# Design review: a helical minibinder for a DUF4194 protein

The target was a DUF4194 domain-containing protein from unclassified Bacteroidota. All structures and binding effects described here came from computation, and none was measured.

Target sequence: MEKIKYTDLLDYILLVLKIVRDRKPKFFVSLVSLMRVFNYNTSFGEIQEIGKYLETRGWINAIFILGDVRIQLTTSGVIYIEEKHIEIKEKYDKFIIEFRKEKTEEQLLVDVFSEQDTNEAKKPIFELIEKALVKMKEKGIDLDFTKDLEVIKVEVSKNFPDLRLIGIKLNRLASIPFLTTEITELKYYFSTPDSEIFS

Starting binder, 83 residues: SPDDYLSARHLRRLLRLMDALELLADDDDDDDDDEDVVAAREAIEEAMDVVFGAGDDEARVNSAILRAGFKLLRLYQRRRARR

Computed backbone of the complex, before any changes:
């Protein structure tokens, strides 16, 4: 096993810490979790060595606990990453591409839409659709608009919804004033661009 | 507190979004100006903001991740439709 690979791993760790620090400067990241993310098989002893090395270089603050090391980027670490950002980013992008050579775009999208997390995330969407359907029933609105909501409901139930079809239907429904809240929130979930409406 | 560290699951979900965008946005100059690429990138950054700012709010995290996923799916579907 060549220790030179650890040098690239260390740069990848620091890059992720920079991303985290840009959003939440005081946040500590689990080093065990990072190794799982990078799909690097390692031992707890090696994780401690990595944490100690990065801390000795002054690039991270480390909290050593039973079974893990919690890490955050220091100001010195920020300077290191900013001076080397392009070089480290290029290495990381090459690593990700090489690591995932046999995965297709569809397989990556399947991973993004894991069934457990997706079902939980869809509950508010279905609630919005039902709320809109109830309002339409109370107002006696045209069956064509009710069918538009049913089409959206069917598409949302699919693993890969037809987002253009959903957008077209949402844009028709946006003309109904008493549905403005529900349709605006649904458009937020699907991020329907206004330019698609008129194409 | 649980809000003070990033869970392995949420970090992996964020990196999956980034990986999918990198693959879908394939490096041509045209991709930097593509509205769908820009929208997907912005949605992923918003998902990061939610994860790091309200990571204990699972509903908000799941919604932000789902929304970013829909942006990536639209990018994929529109590029496939051009074939």
């Amino acid at each position: 096993m060549e220790k030179i690979k650890y040098t690239d791993l260390l740069d990848y760790i620091l890059l992720v810490l920079k991303i985290v620090r840009d959003r939440k400067p005081k946040f500590f990241v689990s080093l065990v979790s990072l190794m799982r993310v990078f799909n690097y098989n390692t031992s707890f002893g090696e994780i401690q060595e990595i944490g100690k090395y990065l801390e000795t270089r002054g690039w991270i603050n480390a909290i050593f606990i039973l079974g893990d090391v919690r890490i955050q980027l220091t100001t010195s670490g920020v300077i290191y990453i900013e001076e080397k950002h392009i070089e480290i980013k290029e290495k990381y992008d090459k690593f990700i591409i090489e690591f995932r050579k046999e995965k297709t775009e569809e397989q990556l999208l399947v991973d993004v839409f894991s069934e457990q997390d997706t079902n939980e995330a869809k509950k508010p969407i279905f609630e919005l659709i039902e709320k809109a359907l109830v309002k339409m029933k109370e107002k006696g609105i045209d069956l064509d608009f009710t069918k538009d909501l049913e089409v959206i409901k069917v598409e949302v139930s699919k693993n890969f919804p037809d987002l253009r079809l959903i957008g077209i239907k949402l844009n028709r429904l946006a003309s109904i004033p008493f549905l403005t809240t529900e349709i605006t929130e649904l458009k937020y979930y699907f991020s329907t661009p206004d330019s698609e409406i008129f194409s | 507190s649980p809000d003070d560290y990033l869970s392995a699951r949420h970090l992996r979900r964020l990196l999956r979004l980034m990986d999918a965008l990198e693959l879908l946005a394939d490096d041509d100059d045209d991709d930097d100006d593509d509205e769908d690429v820009v929208a997907a990138r912005e949605a992923i950054e918003e998902a990061m903001d939610v994860v790091f700012g309200a990571g204990d709010d699972e509903a908000r995290v799941n919604s932000a991740i789902l929304r970013a996923g829909f942006k990536l799916l639209r990018l994929y579907q529109r590029r496939r439709a051009r074939r």

In the starting model, binder helix 1 rested Leu11 and Leu15 on target Val37 and Leu17 on target Val112. Helix 2 gathered around target Arg23. Helix 3 laid Leu66, Phe70 and Leu73 along target Phe113 and reached target Glu106 near its end. Each variant was built on the current lead, initially this design, and compared with it. Substitutions always refer to the binder.

## Helix 1 and the surface around target Phe113

L15I/L17W replaced the leucines lying against target Val37 and Val112, respectively. The variant was predicted to bind worse and was dropped. It could not be placed reliably on the target, so no contacts were available to explain the loss.

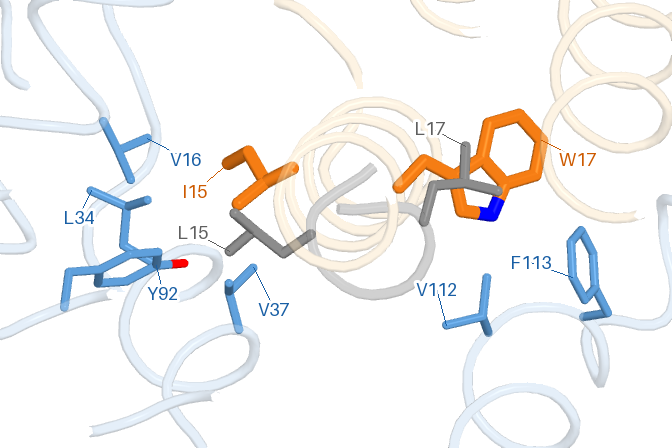
L15I/L17W near target Val37 and Val112, with old side chains in gray, new ones in orange and target residues in blue. Only one of the repeated predictions is pictured each time, with dashes for its possible hydrogen bonds; the text counts only contacts that most of the models share.

D19R/F70Y changed an aspartate that touched target Ile96 and paired with Arg100, and a phenylalanine seated on target Phe113, Leu163 and Phe190. Predicted affinity was higher, and this became the current lead. Binder Arg19 lay against target Leu108, while Tyr70 kept the ring's contacts and added target Pro161 and Tyr189. Binder Arg13 also gained a salt bridge to target Glu115. Tyrosine may have filled its site more completely, but the two substitutions were not separated.

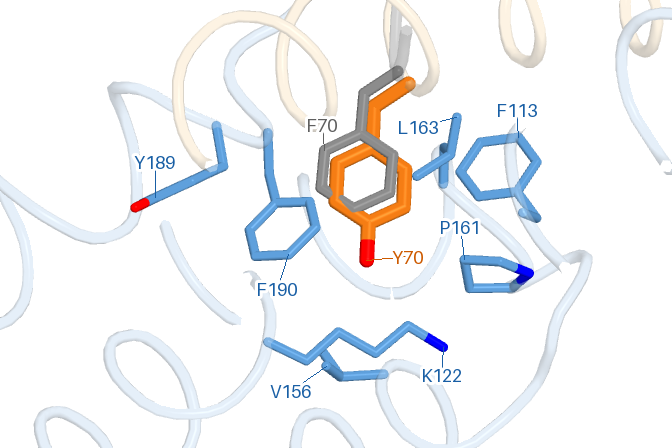
F70Y among target Phe113, Pro161, Leu163, Tyr189 and Phe190.

L66D put a carboxylate in place of the leucine nestled among target Phe113, Ala121, Lys122 and Tyr189. It was predicted to bind far more weakly and was discarded. Binder Asp66 only grazed target Val112, Phe113 and Ala121, and the binder shifted. A short, charged side chain probably gave up nonpolar packing while paying to shed its water.

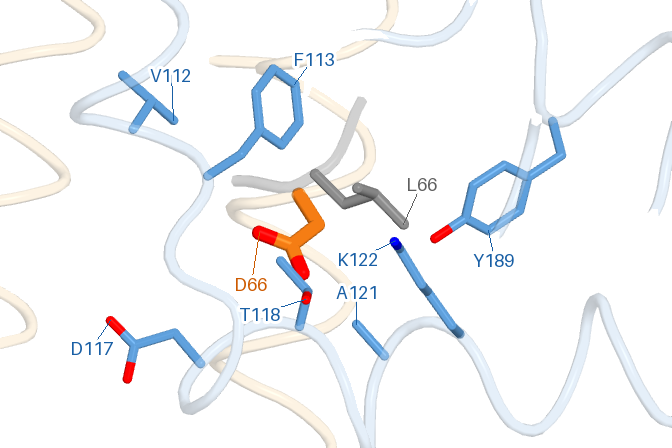
L66D beside target Phe113, Ala121, Lys122 and Tyr189.

L66Y/R74T altered the same leucine and an arginine that touched target Thr192 near the like-charged Arg164. The pair was predicted to diminish binding, so the lead stood. Binder Tyr66 reached target Thr118 but lost Tyr189, and Thr74 made only faint contact. The ring may have fitted less well than leucine, although shortening residue 74 could also have mattered.

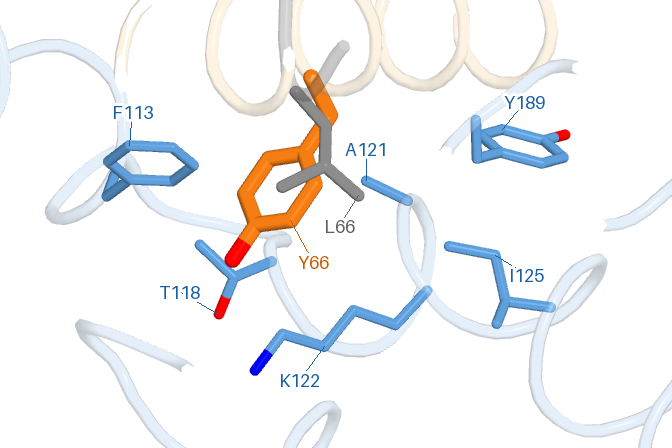
L66Y with target Phe113, Thr118, Ala121, Lys122 and Tyr189.

## Around target Tyr188 and Tyr189

S63R lengthened a serine that touched and hydrogen-bonded to target Tyr189. This variant was predicted to bind more tightly and became the current lead. Binder Arg63 lay along target Tyr188 and Tyr189 and formed a salt bridge with Glu185. Arginine likely suited the site because its long chain could cover the rings while delivering a positive charge to the acid.

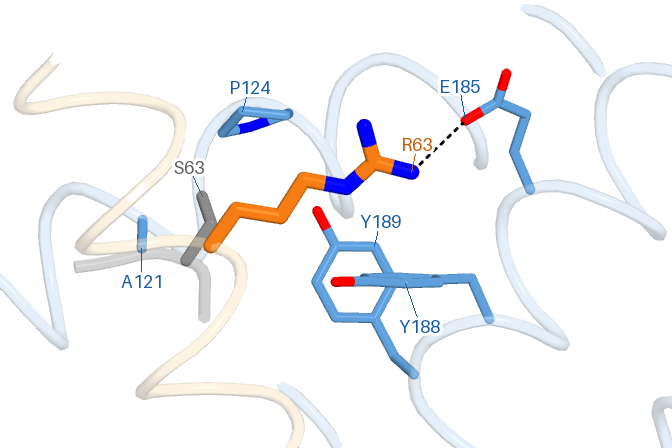
S63R beside target Glu185, Tyr188 and Tyr189.

R63S/L66P removed that arginine, with its bridge to target Glu185, and the leucine between target Phe113 and Tyr189. Predicted affinity was much lower, and neither change was kept. Binder Ser63 still touched target Tyr189, while Pro66 retained only Ala121 of leucine's partners and made a backbone hydrogen bond to target Gln116. Besides undoing the previous gain, the variant probably suffered from lost packing and from proline's tendency to disrupt helices.

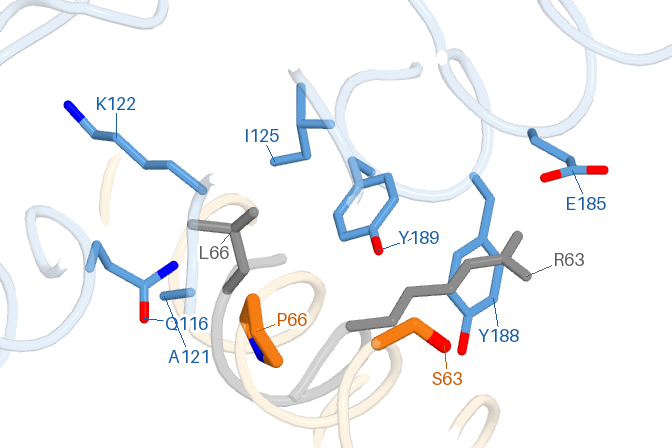
R63S/L66P near target Gln116, Ala121, Glu185 and Tyr189.

E46D shortened a helix 2 glutamate that leaned on target Tyr188 and hydrogen-bonded to it. Predicted binding was about the same, and the lead kept glutamate. Binder Asp46 had no consistent contact, suggesting that the original interaction contributed little.

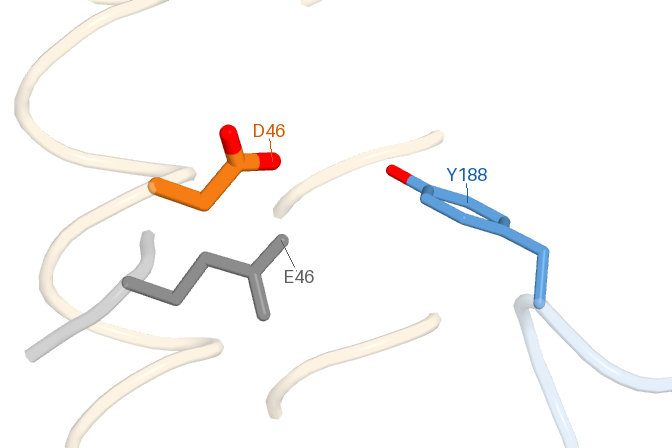
E46D next to target Tyr188.

## The target's Leu108 helix and Leu163 patch

A20V/A64V enlarged two alanines, the first against target Leu108 and the second just brushing target Tyr188. The combination was predicted to boost binding and became the current lead. Binder Val20 covered both target Leu108 and Leu109, whereas Val64 remained marginal. Extra nonpolar contact at position 20 was the more visible explanation, though neither valine was tested alone.

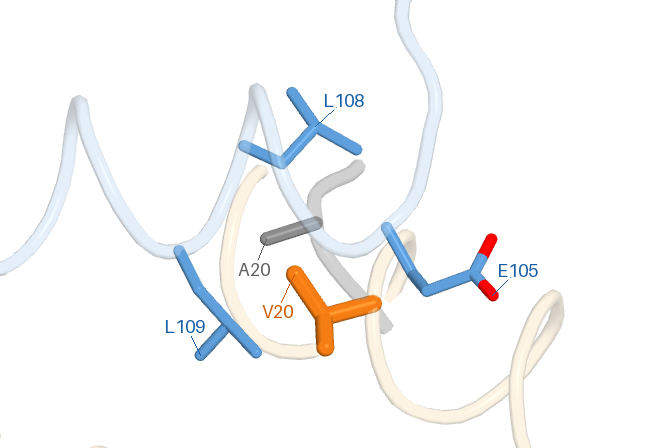
A20V with target Glu105, Leu108 and Leu109.

L72I/R74K exchanged two peripheral residues, a leucine skimming target Leu109 and an arginine now only loosely touching target Leu163, Arg164, Thr192 and Asp194. Predicted affinity hardly moved, and the lead was retained. Binder Ile72 stayed peripheral and Lys74 settled on target Leu163. Both positions seemed to tolerate conservative changes.

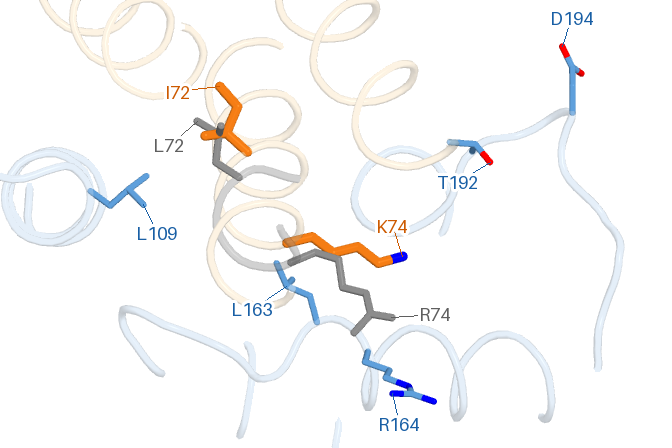
L72I/R74K near target Leu109, Leu163, Arg164 and Thr192.

R16Y/Y70F replaced an arginine that lay across target Leu108, Asp111 and Val112 and paired with Glu115, and removed the hydroxyl from the tyrosine touching target Pro161 and Leu163. The variant was predicted to bind worse and was set aside. Binder Tyr16 kept the packing without the salt bridge, and Phe70 traded target Pro161 and Leu163 for Ile125. Binder Arg13 also lost its bridges to target Glu115 and Asp117. Either weaker charge pairing or the reseated ring could have been responsible.

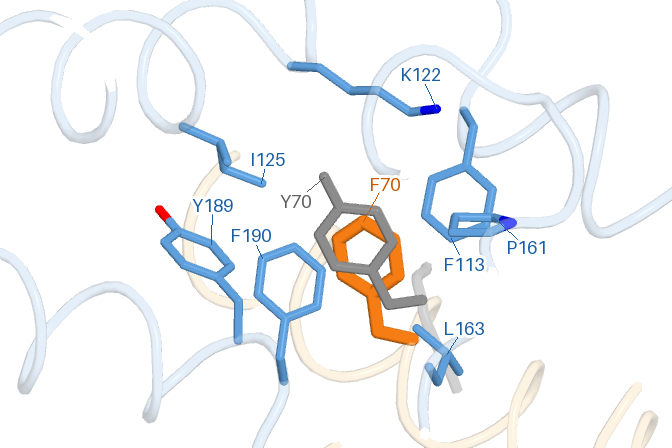
Y70F among target Phe113, Ile125, Pro161, Leu163 and Phe190.

## The target's N-terminal helices

L11P/E22Q changed a leucine resting on target Val37 and a glutamate close to the like-charged target Asp93. Binding was predicted to be essentially unchanged, and the pair was not adopted. Binder Pro11 still touched target Val37, while Gln22 had no lasting partner. Proline may have been tolerated because it sat fairly early in helix 1, or relief of charge repulsion may have offset its cost.

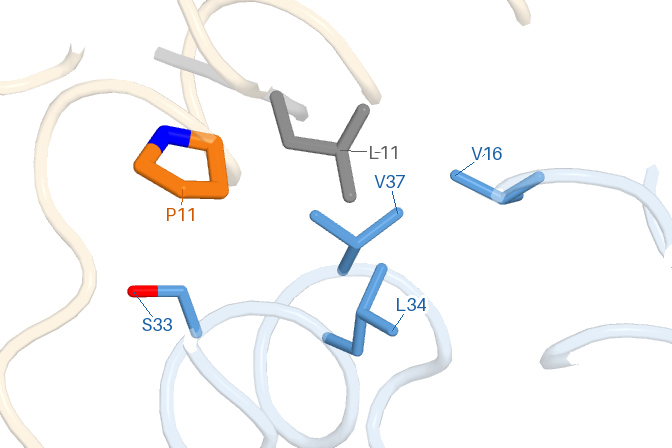
L11P near target Val16, Ser33, Leu34 and Val37.

M48Y/F52K replaced the helix 2 methionine on target Arg23 and the phenylalanine on target Ile19 and Val20. Predicted affinity was lower, leaving the lead in place. Neither new side chain held a stable contact. Lysine was probably a poor match for that nonpolar patch, though the tyrosine may have shared the blame.

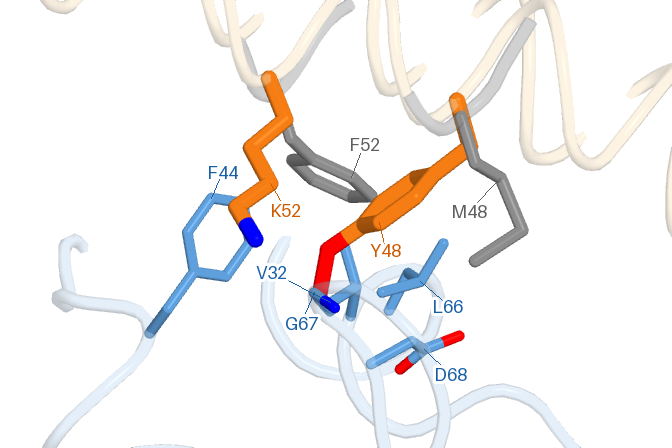
M48Y/F52K, with the old binder laid onto the new pose, near target Val32, Phe44, Leu66, Gly67 and Asp68.

## Helix 3 along target Ala121 and Tyr189

L66P/K71L changed the leucine now contacting target Ala121, Lys122 and Tyr189, and a lysine hydrogen-bonded to the backbone of target Ser191. This variant was predicted to bind far worse and was rejected. Binder Pro66 touched only target Ala121, and Leu71 met target Ser191 without the hydrogen bond. Both variants containing Pro66 thus showed large losses, which pointed to proline without isolating it.

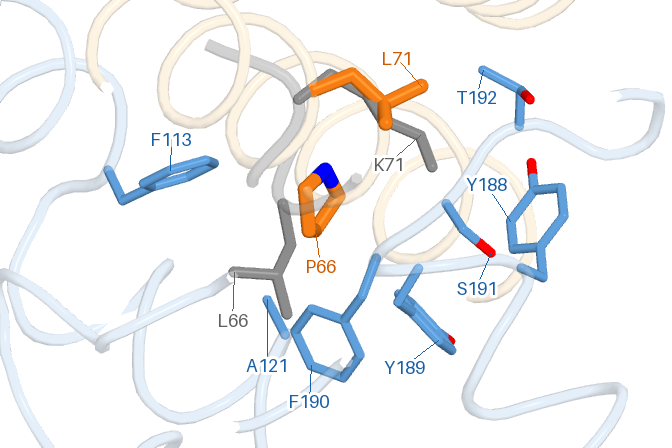
L66P/K71L with target Ala121, Tyr189 and Ser191.

L6R/L66E introduced charges at a loop leucine, whose backbone hydrogen-bonded to target Ser33, and at the leucine against target Ala121, Lys122 and Tyr189. It was predicted to bind more weakly and was not kept. Binder Arg6 found no steady partner, and Glu66 retained only target Tyr189. As with aspartate, an acid seemed unable to replace leucine's packing, even with target Lys122 nearby.

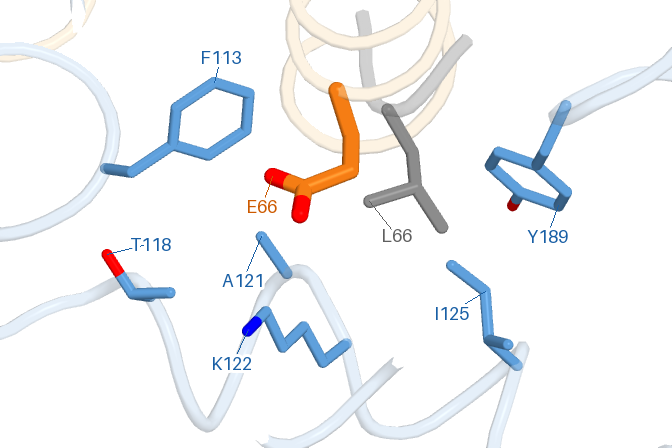
L66E beside target Phe113, Ala121, Lys122 and Tyr189.

E35D/R63L shortened a glutamate touching target Pro193 and replaced the arginine spanning target Glu185, Tyr188 and Tyr189. Together they were predicted to diminish binding, and the lead stood. Binder Asp35 lost its contact, while Leu63 still covered both target tyrosines but could not form the salt bridge. This was consistent with a role for charge at position 63, although the other substitution may have contributed.

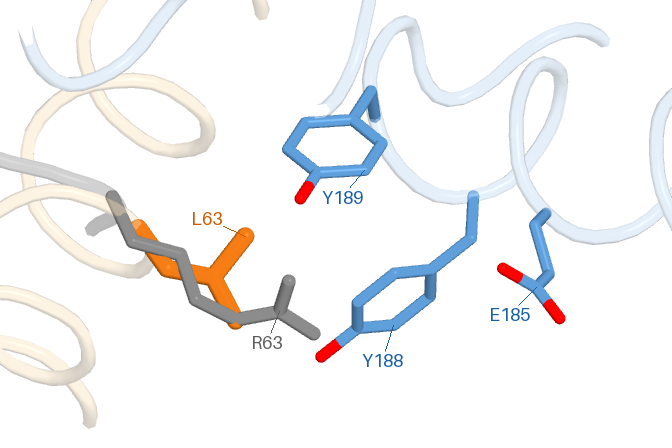
R63L against target Glu185, Tyr188 and Tyr189.

## Target Glu106, Glu115 and the Phe113 pocket

L11F/Y76F changed the leucine on target Val37 and a tyrosine that lay on target Glu105, Glu106 and Leu109, hydrogen-bonding to Glu106. Predicted affinity was similar, so the lead did not change. Binder Phe11 added target Val16, and Phe76 kept its packing without the hydrogen bond. Either both effects were small or they cancelled.

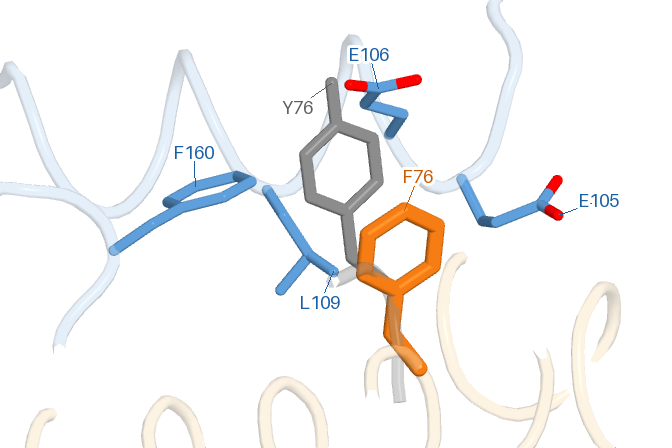
Y76F near target Glu105, Glu106, Leu109 and Phe160.

R16E reversed the charge of the arginine that lay on target Leu108, Asp111 and Val112, paired with Glu115 and sat near Arg100. The variant was predicted to bind worse and was dropped. Binder Glu16 formed a salt bridge to target Arg100, but it faced the like-charged Glu115 and lost the packing. The new ion pair apparently did not repay those costs.

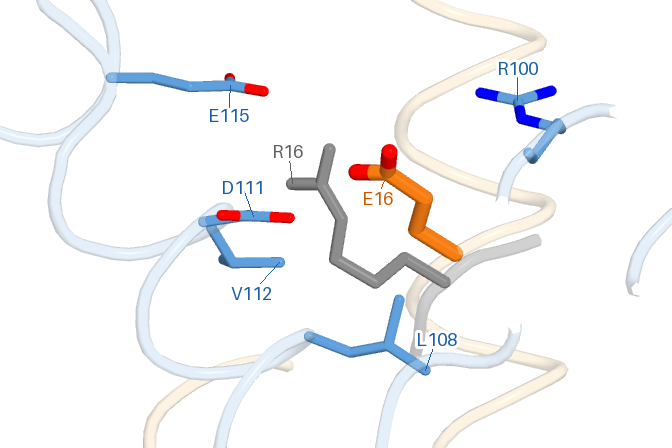
R16E among target Arg100, Leu108, Asp111, Val112 and Glu115.

E35D/Y70H altered the glutamate on target Pro193 and the tyrosine enclosed by target Phe113, Pro161, Leu163, Tyr189 and Phe190. Predicted affinity was far lower, and the lead was kept. Binder Asp35 again lacked a partner. Binder His70 hydrogen-bonded to the backbone of target Tyr189 but no longer packed against that residue or Pro161. The smaller, more polar ring probably suited this largely nonpolar pocket poorly, though it was not tested alone.

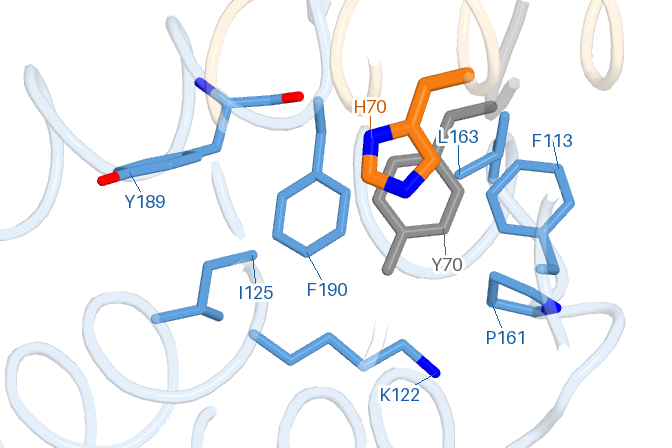
Y70H among target Phe113, Pro161, Leu163, Tyr189 and Phe190.

## The whole interface

The best design carried D19R/A20V/S63R/A64V/F70Y. It was predicted to bind far better than the starting design, with a confidently modelled interface.

Final binder: SPDDYLSARHLRRLLRLMRVLELLADDDDDDDDDEDVVAAREAIEEAMDVVFGAGDDEARVNRVILRAGYKLLRLYQRRRARR

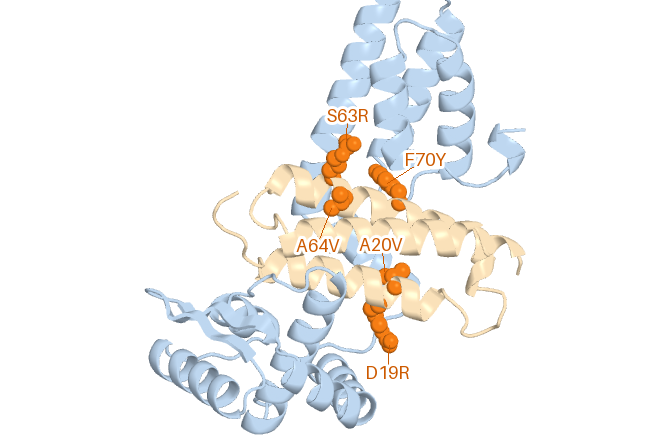
The final complex, with the target in pale blue, the binder in pale orange and side chains that differ from the start as orange spheres.

The predictions favored a binder anchored by helix 3, with leucine at position 66 against target Ala121 and Tyr189, and a large aromatic at 70 between target Phe113 and Phe190. Tyrosine featured there in the best designs. Beside this core they favored arginine at 63, reaching target Glu185, and at 16, reaching target Glu115, each combining packing with a salt bridge. Valine at 20 and arginine at 19 appeared to suit the surface around target Leu108, though each arrived with another substitution. Nonpolar residues at 48 and 52 looked worth keeping, while positions 11, 22, 46, 72 and 76 tolerated the changes tried.

The predictions argued against an acid or proline at binder position 66 and an acid at 16. On the less direct evidence of paired substitutions, they also disfavored histidine at 70, tyrosine at 66, lysine at 52 and an uncharged replacement for binder Arg16 or Arg63.